User: The target is a bacterial Fe2OG dioxygenase domain-containing protein: MYYLMGISLEEKIKKNFNLENSFDQVIINEYEPGQGISNHIDCVSCFEDIIISVSLLSSCVMQFSKDREQQEILLQPRSLLLLSGEARYHWKHGIKAVKNDKWSDTIIPRKRRISITFRKIKE

The starting binder is a nanobody: QVQLVESGGGSVQAGGSLRLSCAASGYTHSINAYAWFRQAPGKGDERVAVIRTSTGATNYADSVKGRFTISQDNAKNTVYLQMNSLKPEDTALYYCASYTFLSSGIVSMNWGQGTQVTVSS

Predicted complex (target, then binder):
């Protein structure tokens, strides 16, 4: 059972997405301004179809790329992103190692951010 | 930036009624569904009601069926929870959530900080 800010995150996920054999791996990452993670696809042979990432404390922009296409999603605090289908298997995702994000016409300073990633290990 | 602000909580005696509101703002995509959750001390979260914005279709937890009604005003990006016949076990922090179903298999969910409801005997 994983508690941040007094909330049972696993229960929130299960009830939101009807996931019976939900997750058996949890990774907590802390990001300071200037930190990121390179574009990647989570190991296809290691983890099942659905990946969930919860964002806490502050915002950051996540990049999604496939071939020559790019998309951006603003990950806000108290939010959850579920990845499945093409997003899970064909789009790389990452976070630029910058101190400020550009979102629409706004500059958003990076602050300390916590992410919690839930995955199910393939047998 | 998406913001969800709940209001309408408070104290009420058993058998009473309350109406909660949740105002959503800052969206760059259409909201596909709203939900109300509650969290009581020492208990996990419970999703008490869901509404799909496009169809108005609703779903309720068994614990609140017939007593609670979720509704929406899409012009104002606002969702409501009418709570009738309240019981002490309905005491909880109530918060709303919004869901955006993006293409390519992405679901984004945001939730607010909540509003306290206390039901006394």
């Amino acid at each position: 059972m994983y508690y941040l800010m007094g909330i049972s995150l696993e229960e929130k996920i299960k009830k939101n997405f009807n996931l019976e054999n939900s997750f058996d791996q949890v990774i907590i990452n802390e990001y300071e301004p200037g930190q990121g993670i390179s574009n990647h696809i989570d190991c296809v042979s290691c983890f099942e179809d659905i990946i969930i990432s919860v964002s806490l404390l502050s915002s950051c922009v996540m990049q999604f790329s496939k071939d020559r296409e790019q998309q951006e999603i603003l990950l806000q605090p108290r939010s959850l992103l579920l990845l499945s289908g093409e997003a899970r298997y064909h789009w790389k995702h990452g976070i630029k190692a910058v101190k400020n994000d550009k979102w629409s016409d706004t500059i958003i300073p990076r602050k300390r951010r916590i992410s919690i990633t839930f995955r199910k290990i393939k047998e | 930036q998406v913001q969800l602000v709940e209001s309408g909580g408070g104290s009420v005696q058993a058998g009473g009624s309350l109406r909660l509101s949740c105002a959503a703002s800052g969206y760059t995509h259409s909201i596909n569904a709203y939900a109300w959750f509650r969290q009581a001390p020492g208990k996990g979260d419970e999703r008490v009601a869901v509404i799909r914005t496009s169809t108005g279709a609703t779903n309720y937890a068994d614990s609140v069926k017939g007593r609670f009604t979720i509704s929406q005003d899409n012009a104002k990006n606002t969702v409501y929870l009418q709570m009738n016949s309240l019981k002490p076990e309905d005491t909880a922090l109530y918060y709303c959530a919004s869901y955006t179903f993006l293409s390519s298999g992405i679901v984004s969910m945001n939730w607010g900080q909540g509003t306290q409801v206390t039901v006394s005997s």

Where do they meet?

Advisor: The binder's CDR3 loop pairs backbone to backbone with the target strand around L80 and L82. Its side chains reach target F64 and I73, and a helix bearing K12, N16 and F17. Numbering is sequential along each chain, without an antibody scheme. Every structure and binding outcome here is a computed prediction, not a measurement.

User: If I106F+S108G were made in the binder, would binding suffer?

Advisor: Yes, predicted binding suffers. Originally, I106 rests against target F64, I73, L81 and A87, while S108 grazes target L80 and L81. The variant cannot be placed reliably, so neither swap can be singled out. The start remains the parent sequence, the best so far, on which the next step builds.

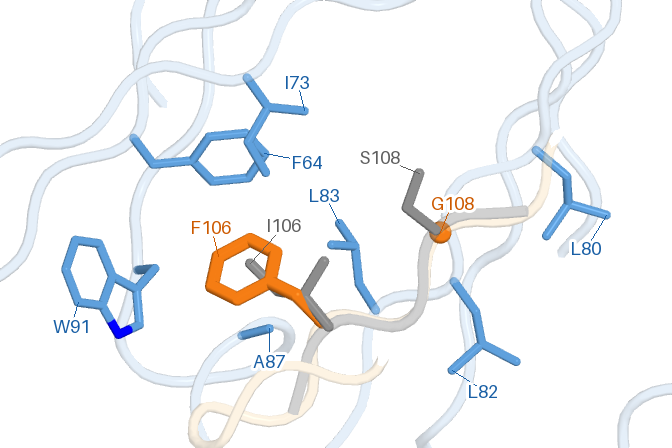
I106F+S108G near target F64, I73 and L80, with old side chains gray, new ones orange and target residues blue. The close-ups each come from a single predicted structure, whose polar contacts are dashed; the description keeps to bonds found in a majority of the models.

User: Explain briefly how S104E+G105L changes binding.

Advisor: It sharply erodes predicted binding. Binder S104 and G105 make backbone hydrogen bonds to target A87 and S84, respectively. Leucine may not fit where glycine does, but the new arrangement is too uncertain to tell.

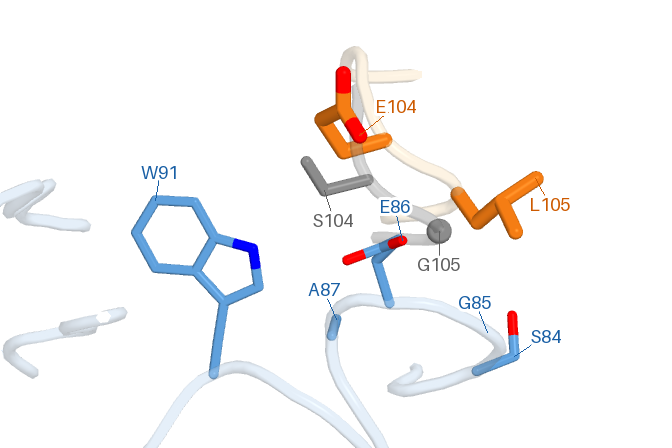
S104E+G105L near target S84, E86 and A87.

User: Does S108L render the binder less effective?

Advisor: No, it is predicted to bind far better, and S108L enters the parent sequence. Serine brushes target L80 and L81; leucine also reaches I73, L74, L75 and S79, while binder I106 loses its packing against target L81. Leucine probably suits this oily patch, though such light contacts don't fully explain so large a gain.

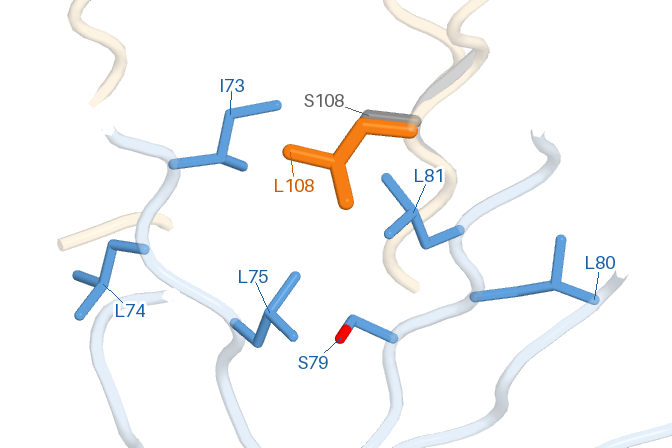
S108L near target I73, L75 and L81.

User: Does I106Y+V107Y cost us anything?

Advisor: Yes, much of the predicted binding is lost. Binder position 106 trades target F64 for L81. Position 107 keeps target F17 and its backbone bond to L82, and adds packing against L82. Burying a tyrosine hydroxyl among nonpolar groups may be costly, but either swap could be responsible.

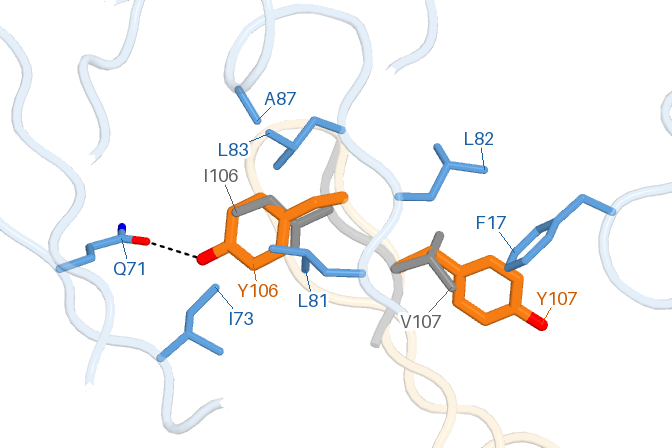
I106Y+V107Y near target F17, I73 and L82.

User: Should S104D be considered a gain-of-binding variant?

Advisor: No, it is neutral in the prediction and is set aside. Aspartate keeps the backbone bond to target A87, lies against E86 and W91, and hydrogen-bonds to W91. Repulsion from E86 may offset the added contacts.

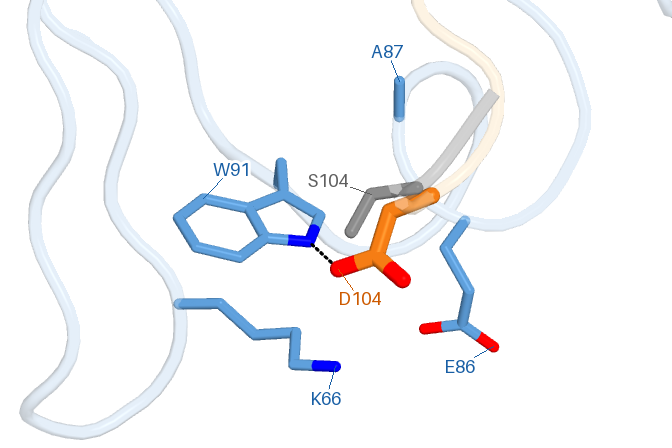
S104D near target E86, A87 and W91.

User: Tell me whether S104N+I106T improves affinity.

Advisor: No, predicted affinity drops. Binder N104 gains a hydrogen bond to target Q71 and contact with W91, while T106 keeps isoleucine's partners and adds target L81. However, binder G105 loses its bonds to target S84. That loss, or a polar threonine in a nonpolar pocket, could outweigh the gains.

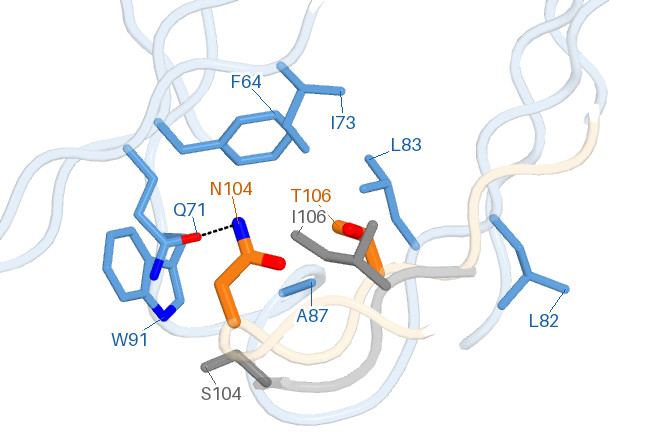
S104N+I106T near target F64, Q71 and W91.

User: If M109T were made, would binding suffer?

Advisor: Yes, modelled binding suffers badly. Methionine lies against target K12, N16 and L80, whereas threonine retains only the backbone bond to L80. The site seems to need nonpolar packing as well as strand pairing.

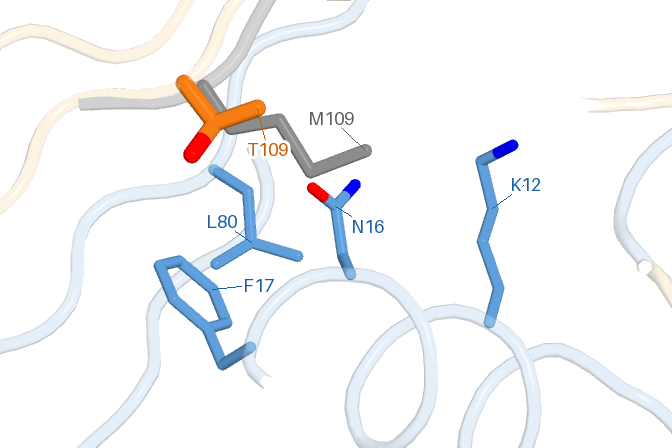
M109T near target K12, N16 and L80.

User: How does Y99F change binding?

Advisor: It leaves predicted binding about as is, so the parent sequence keeps Y99. Phenylalanine still leans on target N16 but cannot hydrogen-bond to it, suggesting that the hydroxyl contributes little.

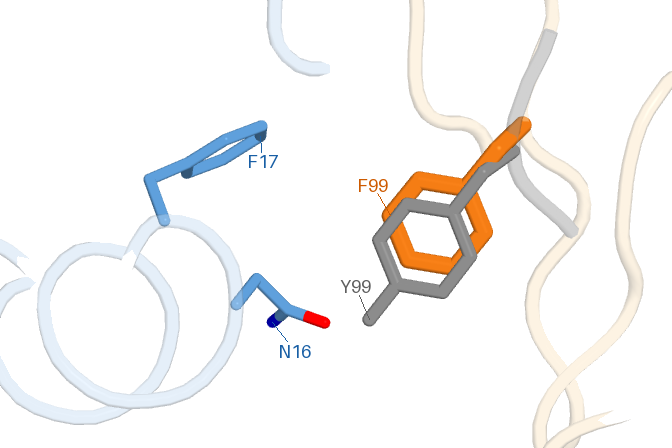
Y99F near target N16 and F17.

User: Does S104R+L108G make the binder less effective?

Advisor: Yes, it is expected to bind far less well. No dependable pose shows what becomes of the backbone bond from binder position 104 to target A87. Glycine removes the leucine beside target I73 and L81 and may loosen the paired strand, though arginine could also contribute.

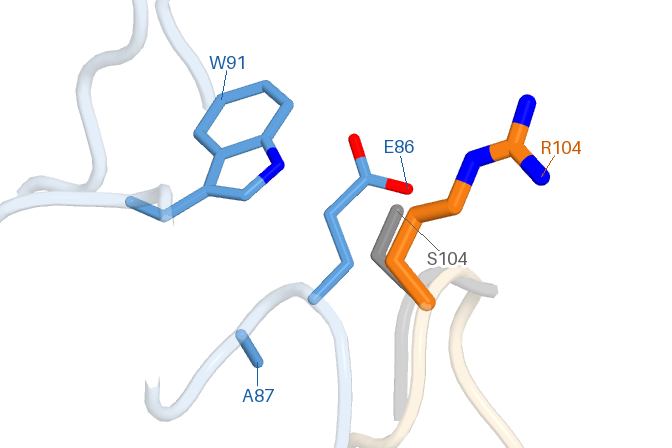
S104R near target E86, A87 and W91.

User: Is there any binding cost to I106E?

Advisor: Yes, a large predicted one. Glutamate touches target I73, L81 and A87 but gives up F64 and L83, and binder G105 loses its bonds to target S84. Burying a charge in this hydrophobic pocket is probably expensive.

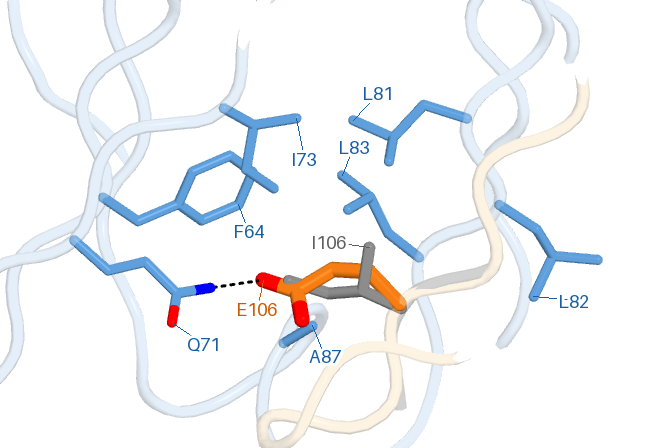
I106E near target F64, I73 and L83.

User: Does L108D count as a gain-of-binding variant?

Advisor: No, computed binding falls steeply. Aspartate still skims target I73, S79, L80 and L81 but no longer reaches L74 or L75. The contacts change little, so the likelier penalty is stripping water from a carboxylate beside nonpolar residues.

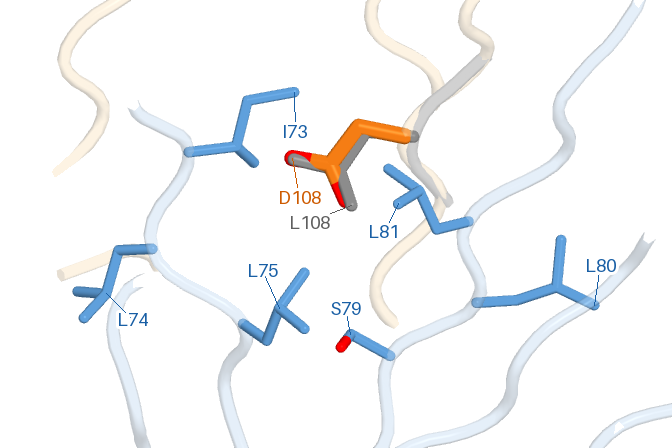
L108D near target I73, L75 and L81.

User: Does M109V improve affinity?

Advisor: No, predicted affinity is steady, and M109 stays. Valine keeps the packing and backbone bond with target L80 and exchanges K12 and N16 for F17. Since similarly sized threonine fares far worse, nonpolar character appears to matter more than length.

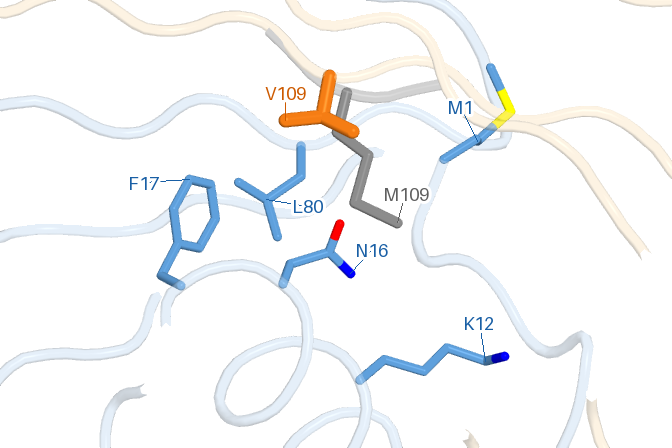
M109V near target K12, F17 and L80.

User: Would binding suffer with S104T?

Advisor: No, it is predicted to hold steady, leaving the parent sequence unchanged. Threonine keeps the backbone bond to target A87, adds one to E86 and touches W91. Extra contacts here again bring no clear benefit.

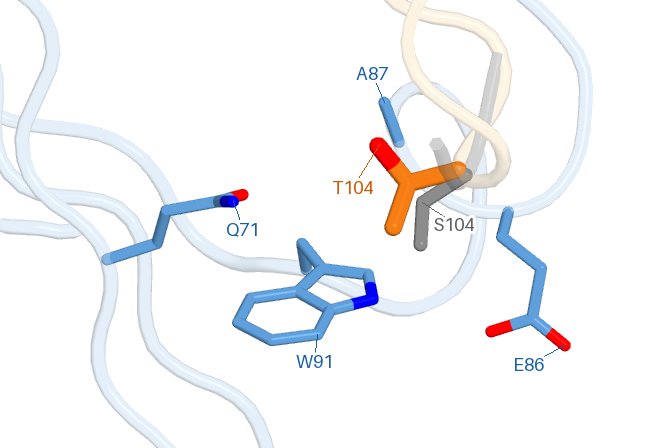
S104T near target E86, A87 and W91.

User: Explain briefly what N110D does to binding.

Advisor: It erodes modelled binding. Both side chains only graze target Q76, R78 and S79, and aspartate forms no salt bridge with R78. The contacts don't explain the loss.

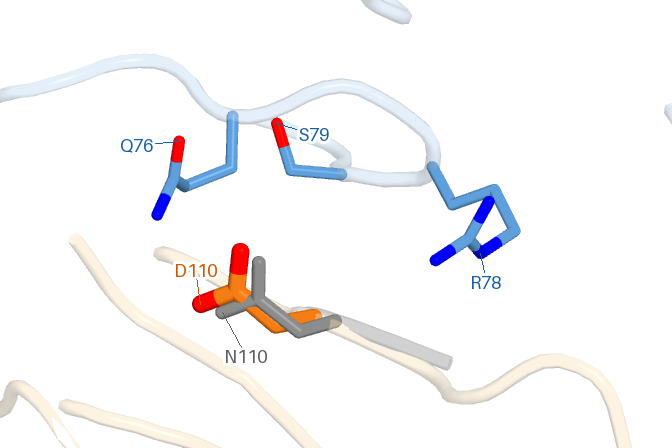
N110D near target Q76, R78 and S79.

User: Does I106F alone render the binder less effective?

Advisor: No, it is predicted to bind better, and I106F joins the parent sequence. Phenylalanine keeps target F64, I73, L83 and A87 and adds W91. Binder L108 settles against target L81, although S104 loses its bond to target A87 and G105 loses one to target S84. A nonpolar ring plausibly fills the pocket better. The earlier loss with I106F+S108G therefore probably reflects the residue at 108.

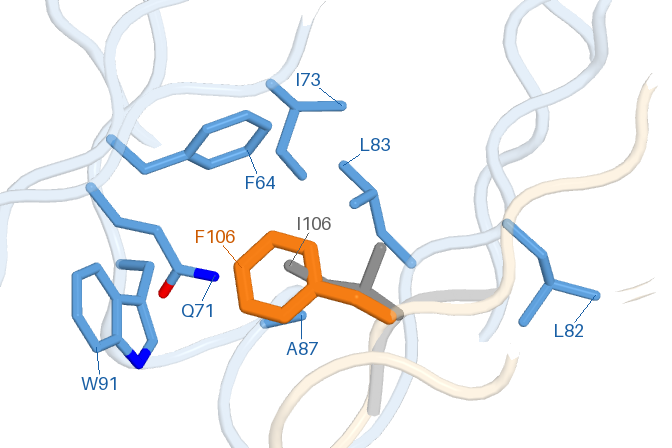
I106F near target F64, I73 and W91.

User: Does M109E cost us anything?

Advisor: Yes, predicted binding weakens. Glutamate keeps the backbone bond to target L80 but replaces packing against K12 and N16 with a salt bridge and a hydrogen bond, respectively. These apparently do not repay the lost nonpolar contact.

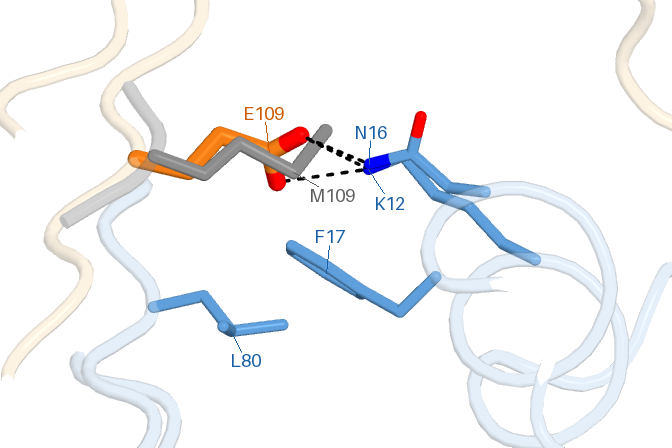
M109E near target K12, N16 and L80.

User: Should S104D+V107W be considered a gain-of-binding variant?

Advisor: Yes, it gains predicted binding, and both swaps are kept. Tryptophan, like valine, meets target F17 and bonds to the L82 backbone. Where serine only brushes the target loop, aspartate presses against E86 despite their like charges. S104D was neutral earlier, so the broader ring may be what helps, but the parent sequence has since changed and no step isolates V107W.

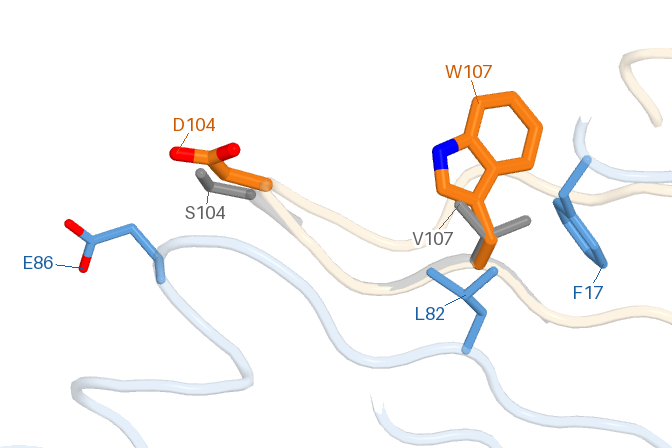
S104D+V107W near target F17, L82 and E86.

User: Which design is best overall?

Advisor: The one carrying S104D+I106F+V107W+S108L, which has a confidently modelled interface and is predicted to bind far better than the start.

Its sequence is: QVQLVESGGGSVQAGGSLRLSCAASGYTHSINAYAWFRQAPGKGDERVAVIRTSTGATNYADSVKGRFTISQDNAKNTVYLQMNSLKPEDTALYYCASYTFLSDGFWLMNWGQGTQVTVSS

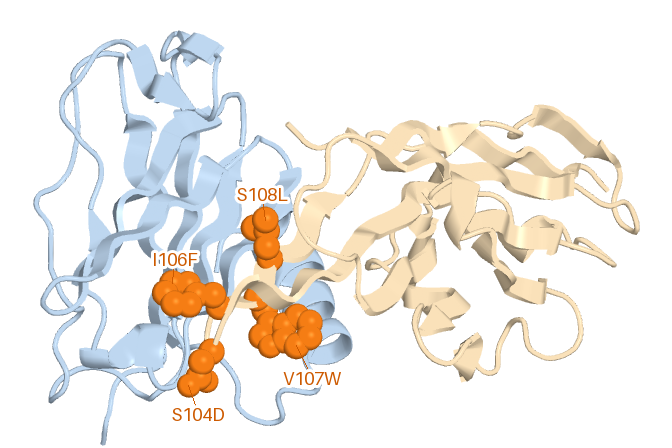
The final complex, with the target pale blue, the binder pale orange and side chains that differ from the start as orange spheres.

User: What does this target want from a binder?

Advisor: The predictions favor a CDR3 that pairs with target L80 and L82 and carries hydrophobic side chains at binder positions 106 to 109. Leucine at 108 gives the largest gain, and phenylalanine at 106 suits the pocket around target F64, I73 and W91. Position 109 accepts methionine or valine. Tryptophan at 107, against target F17, is favored in combination with binder D104.

Binder position 104 tolerates serine, threonine or aspartate, and 99 can spare its hydroxyl. The predictions disfavor acidic residues at 106, 108, 109 and 110, and threonine at 109. Paired swaps also counsel, less firmly, against glycine at 108, tyrosine at 106 or 107, threonine at 106 and replacing G105. Overall, they reward nonpolar fit along the paired strand more than added hydrogen bonds or salt bridges.